Student: The target is an integral membrane protein, with this sequence: MNQEKFIKYLSWVATGMSVMMYVSYLPQIANNLSGMKGNPIQPLVAAINCTLWVTYGIGKKPRDLALATANFPGIIFGLVTFFTAL

The starting minibinder is: SNEDDKKAVQRKTFTIIITMIQIVIDWIEMLVDELEEELKGYPDGDDKAEDIKILIGILNVLIEFLENLKQEYEDELDEVNN

Backbone model:
Amino acid sequence: MNQEKFIKYLSWVATGMSVMMYVSYLPQIANNLSGMKGNPIQPLVAAINCTLWVTYGIGKKPRDLALATANFPGIIFGLVTFFTAL
Amino acid sequence: SNEDDKKAVQRKTFTIIITMIQIVIDWIEMLVDELEEELKGYPDGDDKAEDIKILIGILNVLIEFLENLKQEYEDELDEVNN
């Protein structure tokens, strides 16, 4: 495996792992909705950060779809976690 | 009643979670569709075609994980409704 293939493979494996890690927001959302609300600051900052990375990944030439995909769930999960914490 | 209120919260929670998981699945399925179209441009056995097949495989494993997780929440929602 040459270096270009290794980095491409790694980027998509890392993307898959990142998507799986955002699943960890699901218990927090359930807690927030049950009334055991967490701190809303971290999920808001995470959602903003992920929005910036998705925008960068899509706007890049050539597009970095691994980067965009890795961060896309963070927008959705971060915003829902944020609003349910209010 | 307290039981009715608790079920309403559970329905809302599981419905939101299922919807969020589905949105991510849809995004990844769009990527797989694009890769499958690209794959059509290569003959079988081409090195680039094999690389694309591996990437599709990685993405399909991720979709399967998310589908299984979604199903767990769908089963929970069905249990609340019954």

Tutor: All structures and binding outcomes here are computed predictions, not measurements.

Student: The first step is D51S, in the binder's second helix. What does the aspartate touch, and how does serine compare?

Tutor: D51 lies against target K5 and forms a salt bridge with it. The variant ranks far worse than its parent, the best design so far, and cannot be placed reliably on the target. Serine is short and uncharged, so the likely cost is a charge pair that helps position the helix.

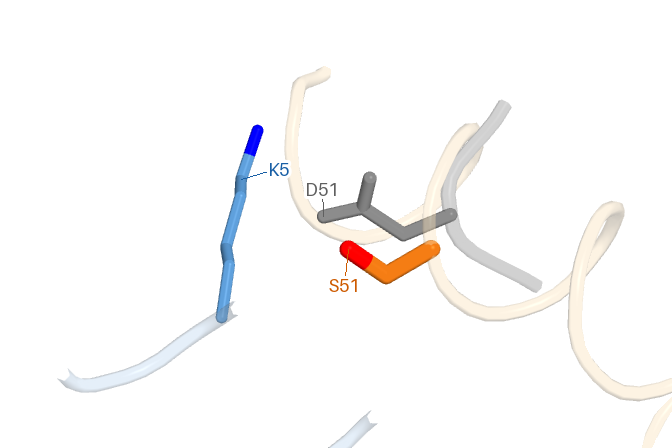
D51S laid onto the parent's pose near target K5, with the old side chain gray, the new one orange and target residues blue. Throughout, dashed lines are the polar contacts of just the one model drawn; the description keeps to bonds found in a majority of the models.

Student: What about I23E, in the first helix?

Tutor: Binder I23 rests against target F72. The calculation strongly disfavors glutamate and gives no dependable binding arrangement. A charge beside an aromatic ring probably sheds water without finding a partner in return.

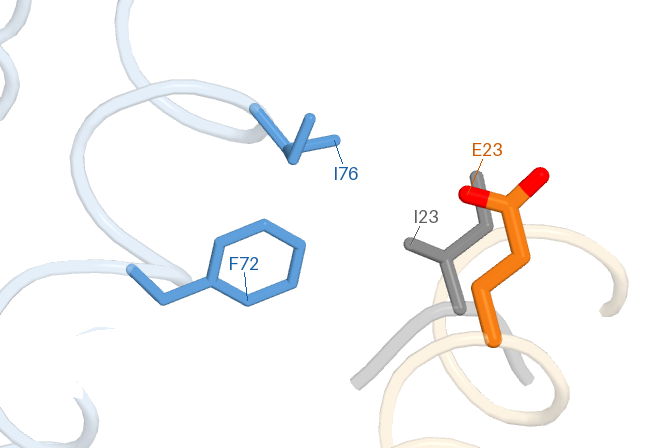
I23E laid onto the parent's pose, with target F72 and I76.

Student: M20F exchanges one hydrophobic residue for another. How does it fare?

Tutor: Binder M20 nestles among target I29, I76, F77 and V80. Phenylalanine is expected to hurt a great deal, and its contacts are uncertain. Flexible methionine may follow the shape of this patch in a way that a rigid ring cannot.

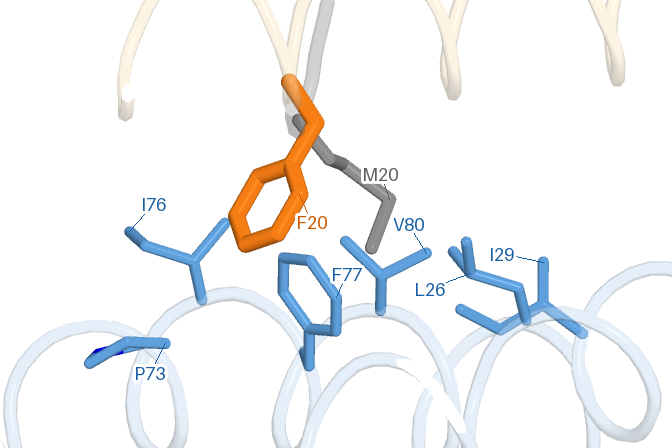
M20F laid onto the parent's pose, among target L26, I29, P73, I76, F77 and V80.

Student: And W27F?

Tutor: Binder W27 meets target A68, T69 and F72, with a hydrogen bond to T69. This step ranks worse, with no trustworthy placement of the binder. Phenylalanine has a smaller surface and lacks the ring NH, and either loss could matter.

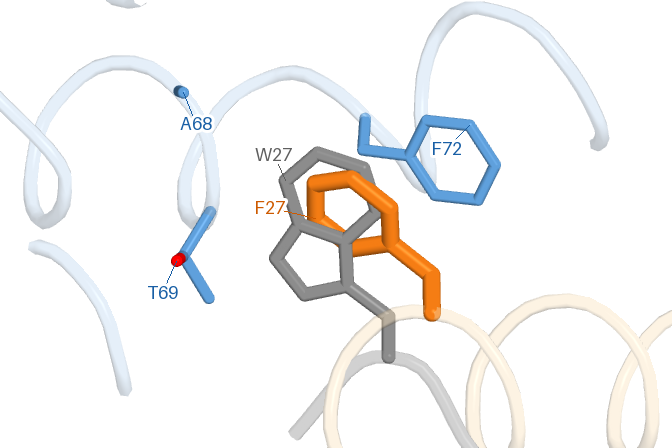
W27F beside target A68, T69 and F72.

Student: What happens with I16M?

Tutor: Binder I16 only grazes target L33 and V80. Methionine is disfavored, and the modelled complex becomes uncertain. Such faint contacts do not explain the result. The starting design remains the parent.

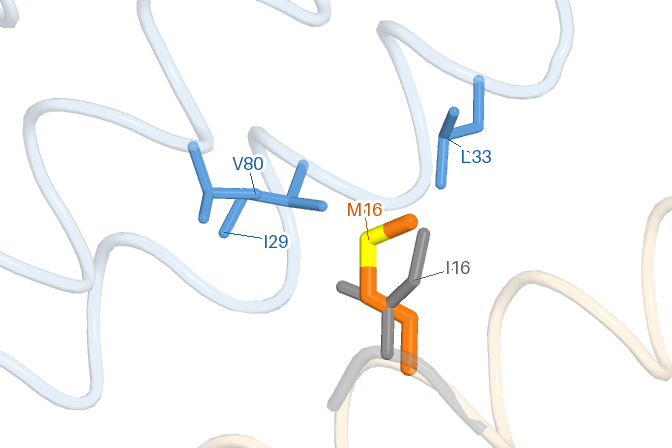
I16M with target I29, L33 and V80.

Student: How does I28Y compare?

Tutor: Binder I28 just brushes target T69. With tyrosine the design ranks far better and becomes the parent. Y28 lies against target T69 and P73 and hydrogen bonds to the T69 backbone, so it plausibly fills unused space while its hydroxyl anchors the ring.

The neighbors shift too. Binder V24 gains target F72 and I76, and binder L35 reaches target L65. Meanwhile, binder I23 leaves target F72, and binder W27 loses both its packing and its hydrogen bond with target T69.

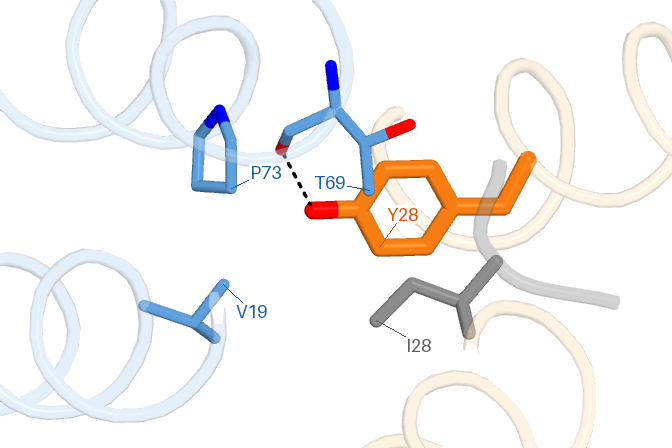
I28Y with target V19, T69 and P73.

Student: With Y28 in place, what does W27I do?

Tutor: Binder W27 now sits against target A68 and F72. Replacing it is expected to hurt badly. Isoleucine keeps only F72, while binder V24 loses target F77 and binder L35 loses target L65. Together with W27F, this suggests that the broad ring matters, since this parent has no W27 hydrogen bond to lose.

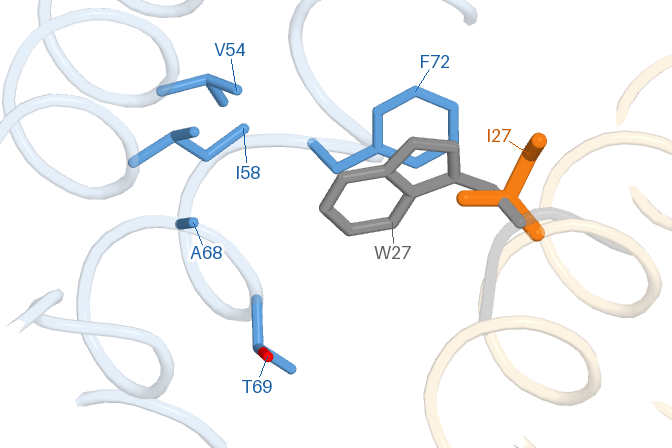
W27I among target V54, I58, A68, T69 and F72.

Student: Next is L69R, in the second helix.

Tutor: Binder L69 touches target V23. Arginine ranks worse. It finds no lasting contact with the target, and binder V24 loses target F77. A long, charged side chain seems a poor substitute for leucine against a nonpolar valine.

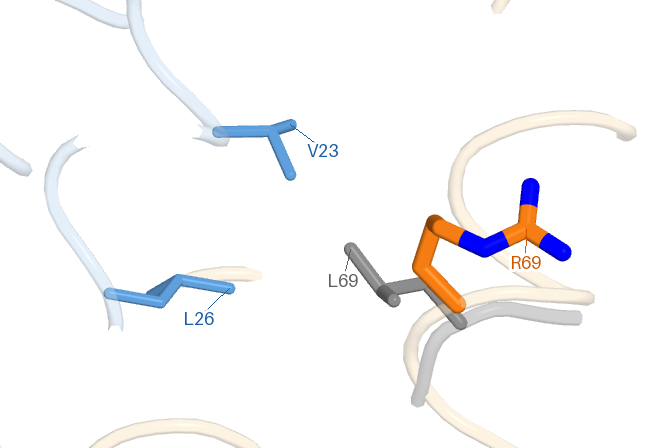
L69R near target V23 and L26.

Student: What about L59T?

Tutor: In this parent, binder L59 leans on target T69. The calculation disfavors threonine, which scarcely reaches that residue. It is probably too short to span the gap.

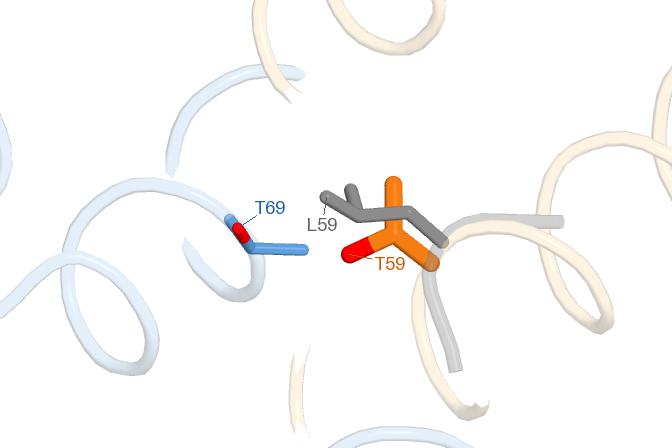
L59T beside target T69.

Student: The next step combines L55D and F65Y. What comes of the pair?

Tutor: Beforehand, binder L55 contacts target L65, and binder F65 contacts target M20. Together the mutations are expected to help, and both join Y28 in the parent. D55 forms a salt bridge with target K8, and it both touches and hydrogen bonds to target W12. Y65 stays on target M20.

Elsewhere, binder W27 gains target V54, while binder V24, I54 and L62 lose target F77, W12 and V19, respectively. A carboxylate suits a lysine and a tryptophan NH, which may explain the gain, but neither mutation appears alone, so the credit cannot be divided.

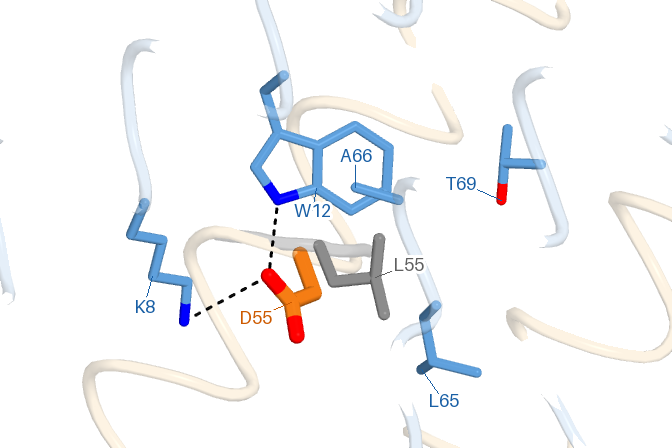
L55D with target K8, W12, L65, A66 and T69.

Student: I58G removes a side chain altogether. What follows?

Tutor: Binder I58 presses against target W12. Glycine is favored and is carried forward. It hardly touches W12, but binder L62 now reaches target W12 and V19. Removing bulk may let the helix settle around the large ring, enough to offset glycine's usual cost to helix stability.

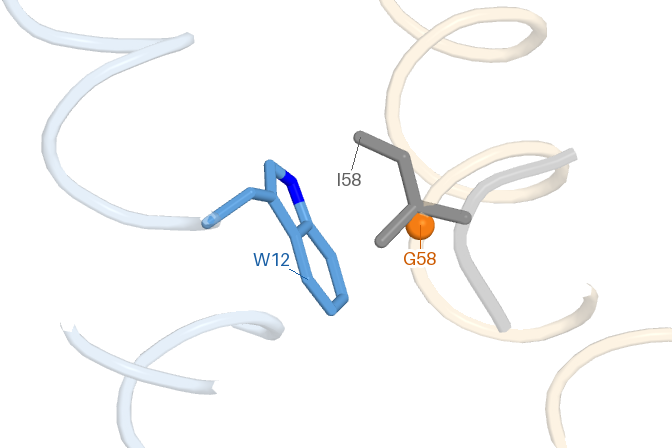
I58G beside target W12.

Student: How do I17W and E34D do together?

Tutor: Binder I17 rests on target L26, and binder E34 has a salt bridge to target R63. The ranking is about the same, so the parent stays. W17 keeps L26, hydrogen bonds to its backbone and adds target A30, while D34 preserves the salt bridge. The added contacts bring no evident gain, although opposing effects of the two mutations could cancel.

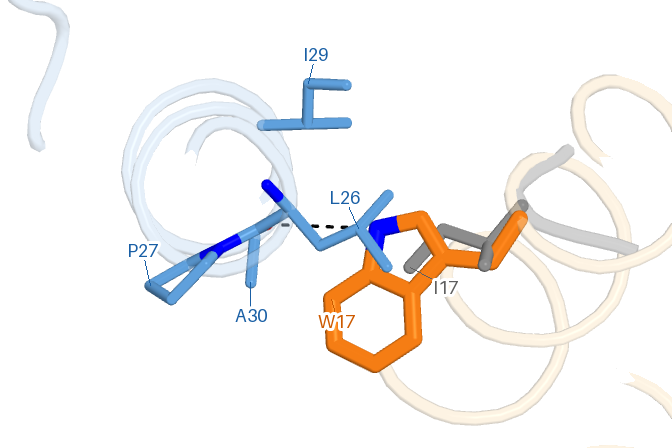
I17W with target L26, P27, I29 and A30.

Student: And K12R?

Tutor: Binder K12 makes glancing contact with target L33. The mutation is essentially neutral and is not kept. Arginine adds a hydrogen bond to the L33 backbone, but at the edge of the interface that may be worth little more than a bond to water.

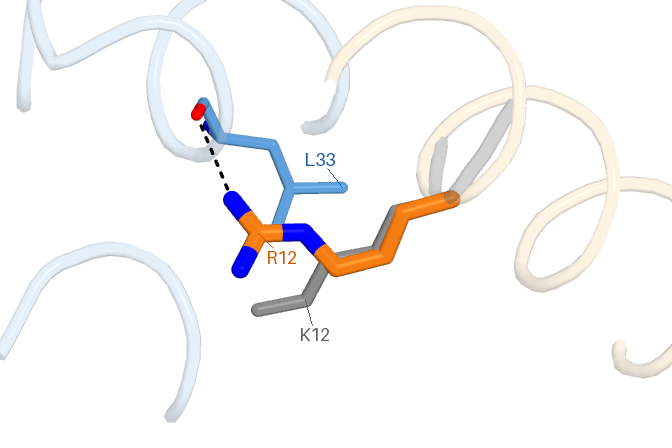
K12R near target L33.

Student: What does L62M change?

Tutor: Binder L62 lies against target W12 and V19. Methionine ranks about level, so leucine stays. M62 keeps V19 and trades W12 for target T15 and G16, while binder Y65 gains target V19 and V23. It looks like an even exchange of packing.

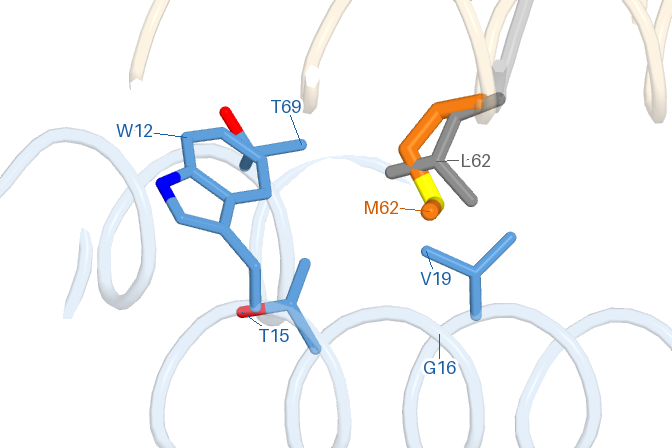
L62M among target W12, T15, G16, V19 and T69.

Student: What about I17V on its own?

Tutor: The parent still has I17 on target L26. Valine is expected neither to help nor to hurt, and is not adopted. It holds the same contact, and binder V9 picks up target S34. Isoleucine, valine and tryptophan all reach L26, which may be all this position needs.

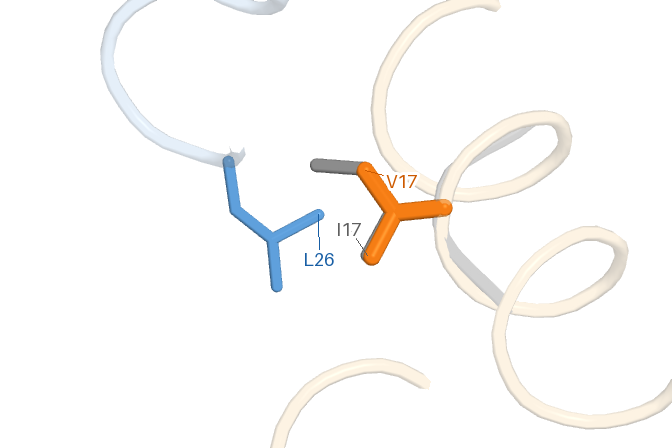
I17V beside target L26.

Student: How does L59Q fare?

Tutor: Binder L59 now touches both W12 and T69 on the target. Glutamine leaves the ranking about where it is, and the parent is unchanged. Q59 keeps both contacts and hydrogen bonds to T69, while binder Y65 gains target V19. Set beside L59T, this suggests that reach matters more than polarity here, though the two steps have different parents.

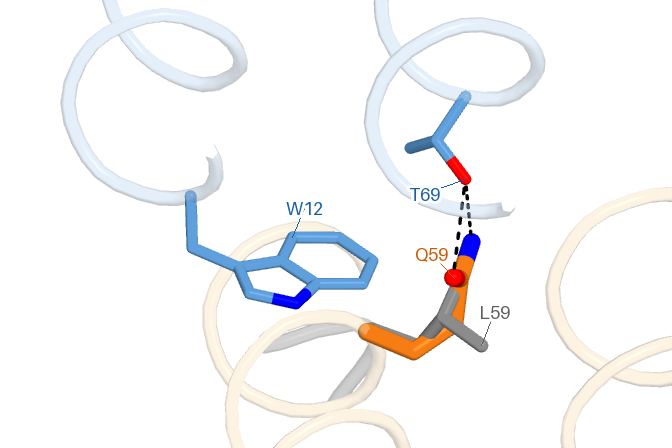
L59Q with target W12 and T69.

Student: And L69D?

Tutor: Binder L69 still sits on target V23. Aspartate ranks worse and is dropped. It only skims target V23 and L26, although binder I21 gains target L26 and binder Y65 gains target V19 and V23. With both charges disfavored, this position probably needs a nonpolar side chain.

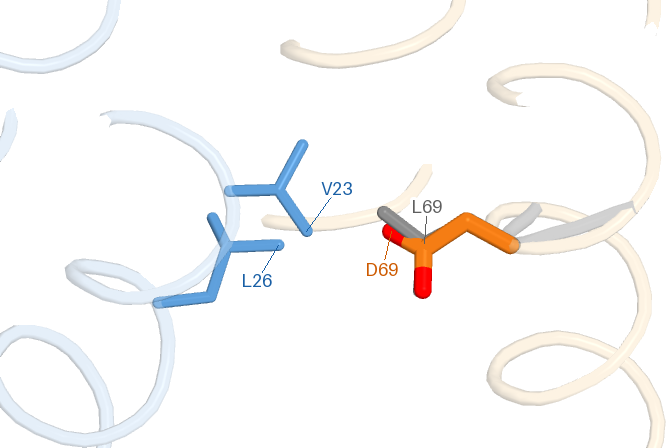
L69D near target V23 and L26.

Student: Which design ranks best overall?

Tutor: The one carrying I28Y, L55D, I58G and F65Y. It ranks far better than the start, and its interface is predicted with confidence. Its sequence is: SNEDDKKAVQRKTFTIIITMIQIVIDWYEMLVDELEEELKGYPDGDDKAEDIKIDIGGLNVLIEYLENLKQEYEDELDEVNN

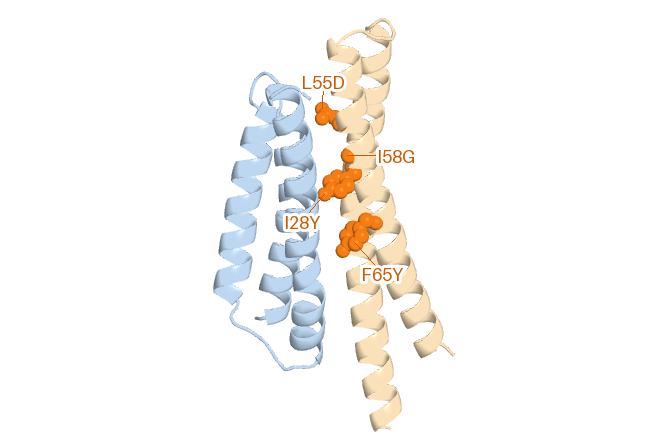
The whole final complex, with the target pale blue, the binder pale orange and the side chains that differ from the start as orange spheres.

Student: So what does this target want from a binder?

Tutor: The predictions favor a closely fitted hydrophobic face across two helices, with acidic residues where the target offers positive charge. On the binder's first helix, they favor flexible M20 among target I29, I76, F77 and V80, and nonpolar I23 and V24 by the target's F72, P73 and I76 patch. Large aromatics follow: W27 against target V54, A68 and F72, and Y28 reaching target P73 and the T69 backbone.

On the second helix, the preference is for little bulk at 58 beside target W12, leucine or glutamine at 59 to reach target T69, leucine or methionine at 62 against target V19, and leucine at 69 against target V23. Binder Y65 covers target M20. Among the acids, binder D51 pairs with target K5, D55 with target K8, and E34 and E38 with target R63, although D55 and Y65 are supported only as a pair.

The calculation disfavors serine in place of the acid at binder position 51, a negative charge at 23, either charge at 69, smaller side chains at 27, threonine at 59, phenylalanine at 20 and methionine at 16. Binder positions 12 and 17 appear tolerant, and an extra hydrogen bond there is not, in itself, expected to strengthen binding.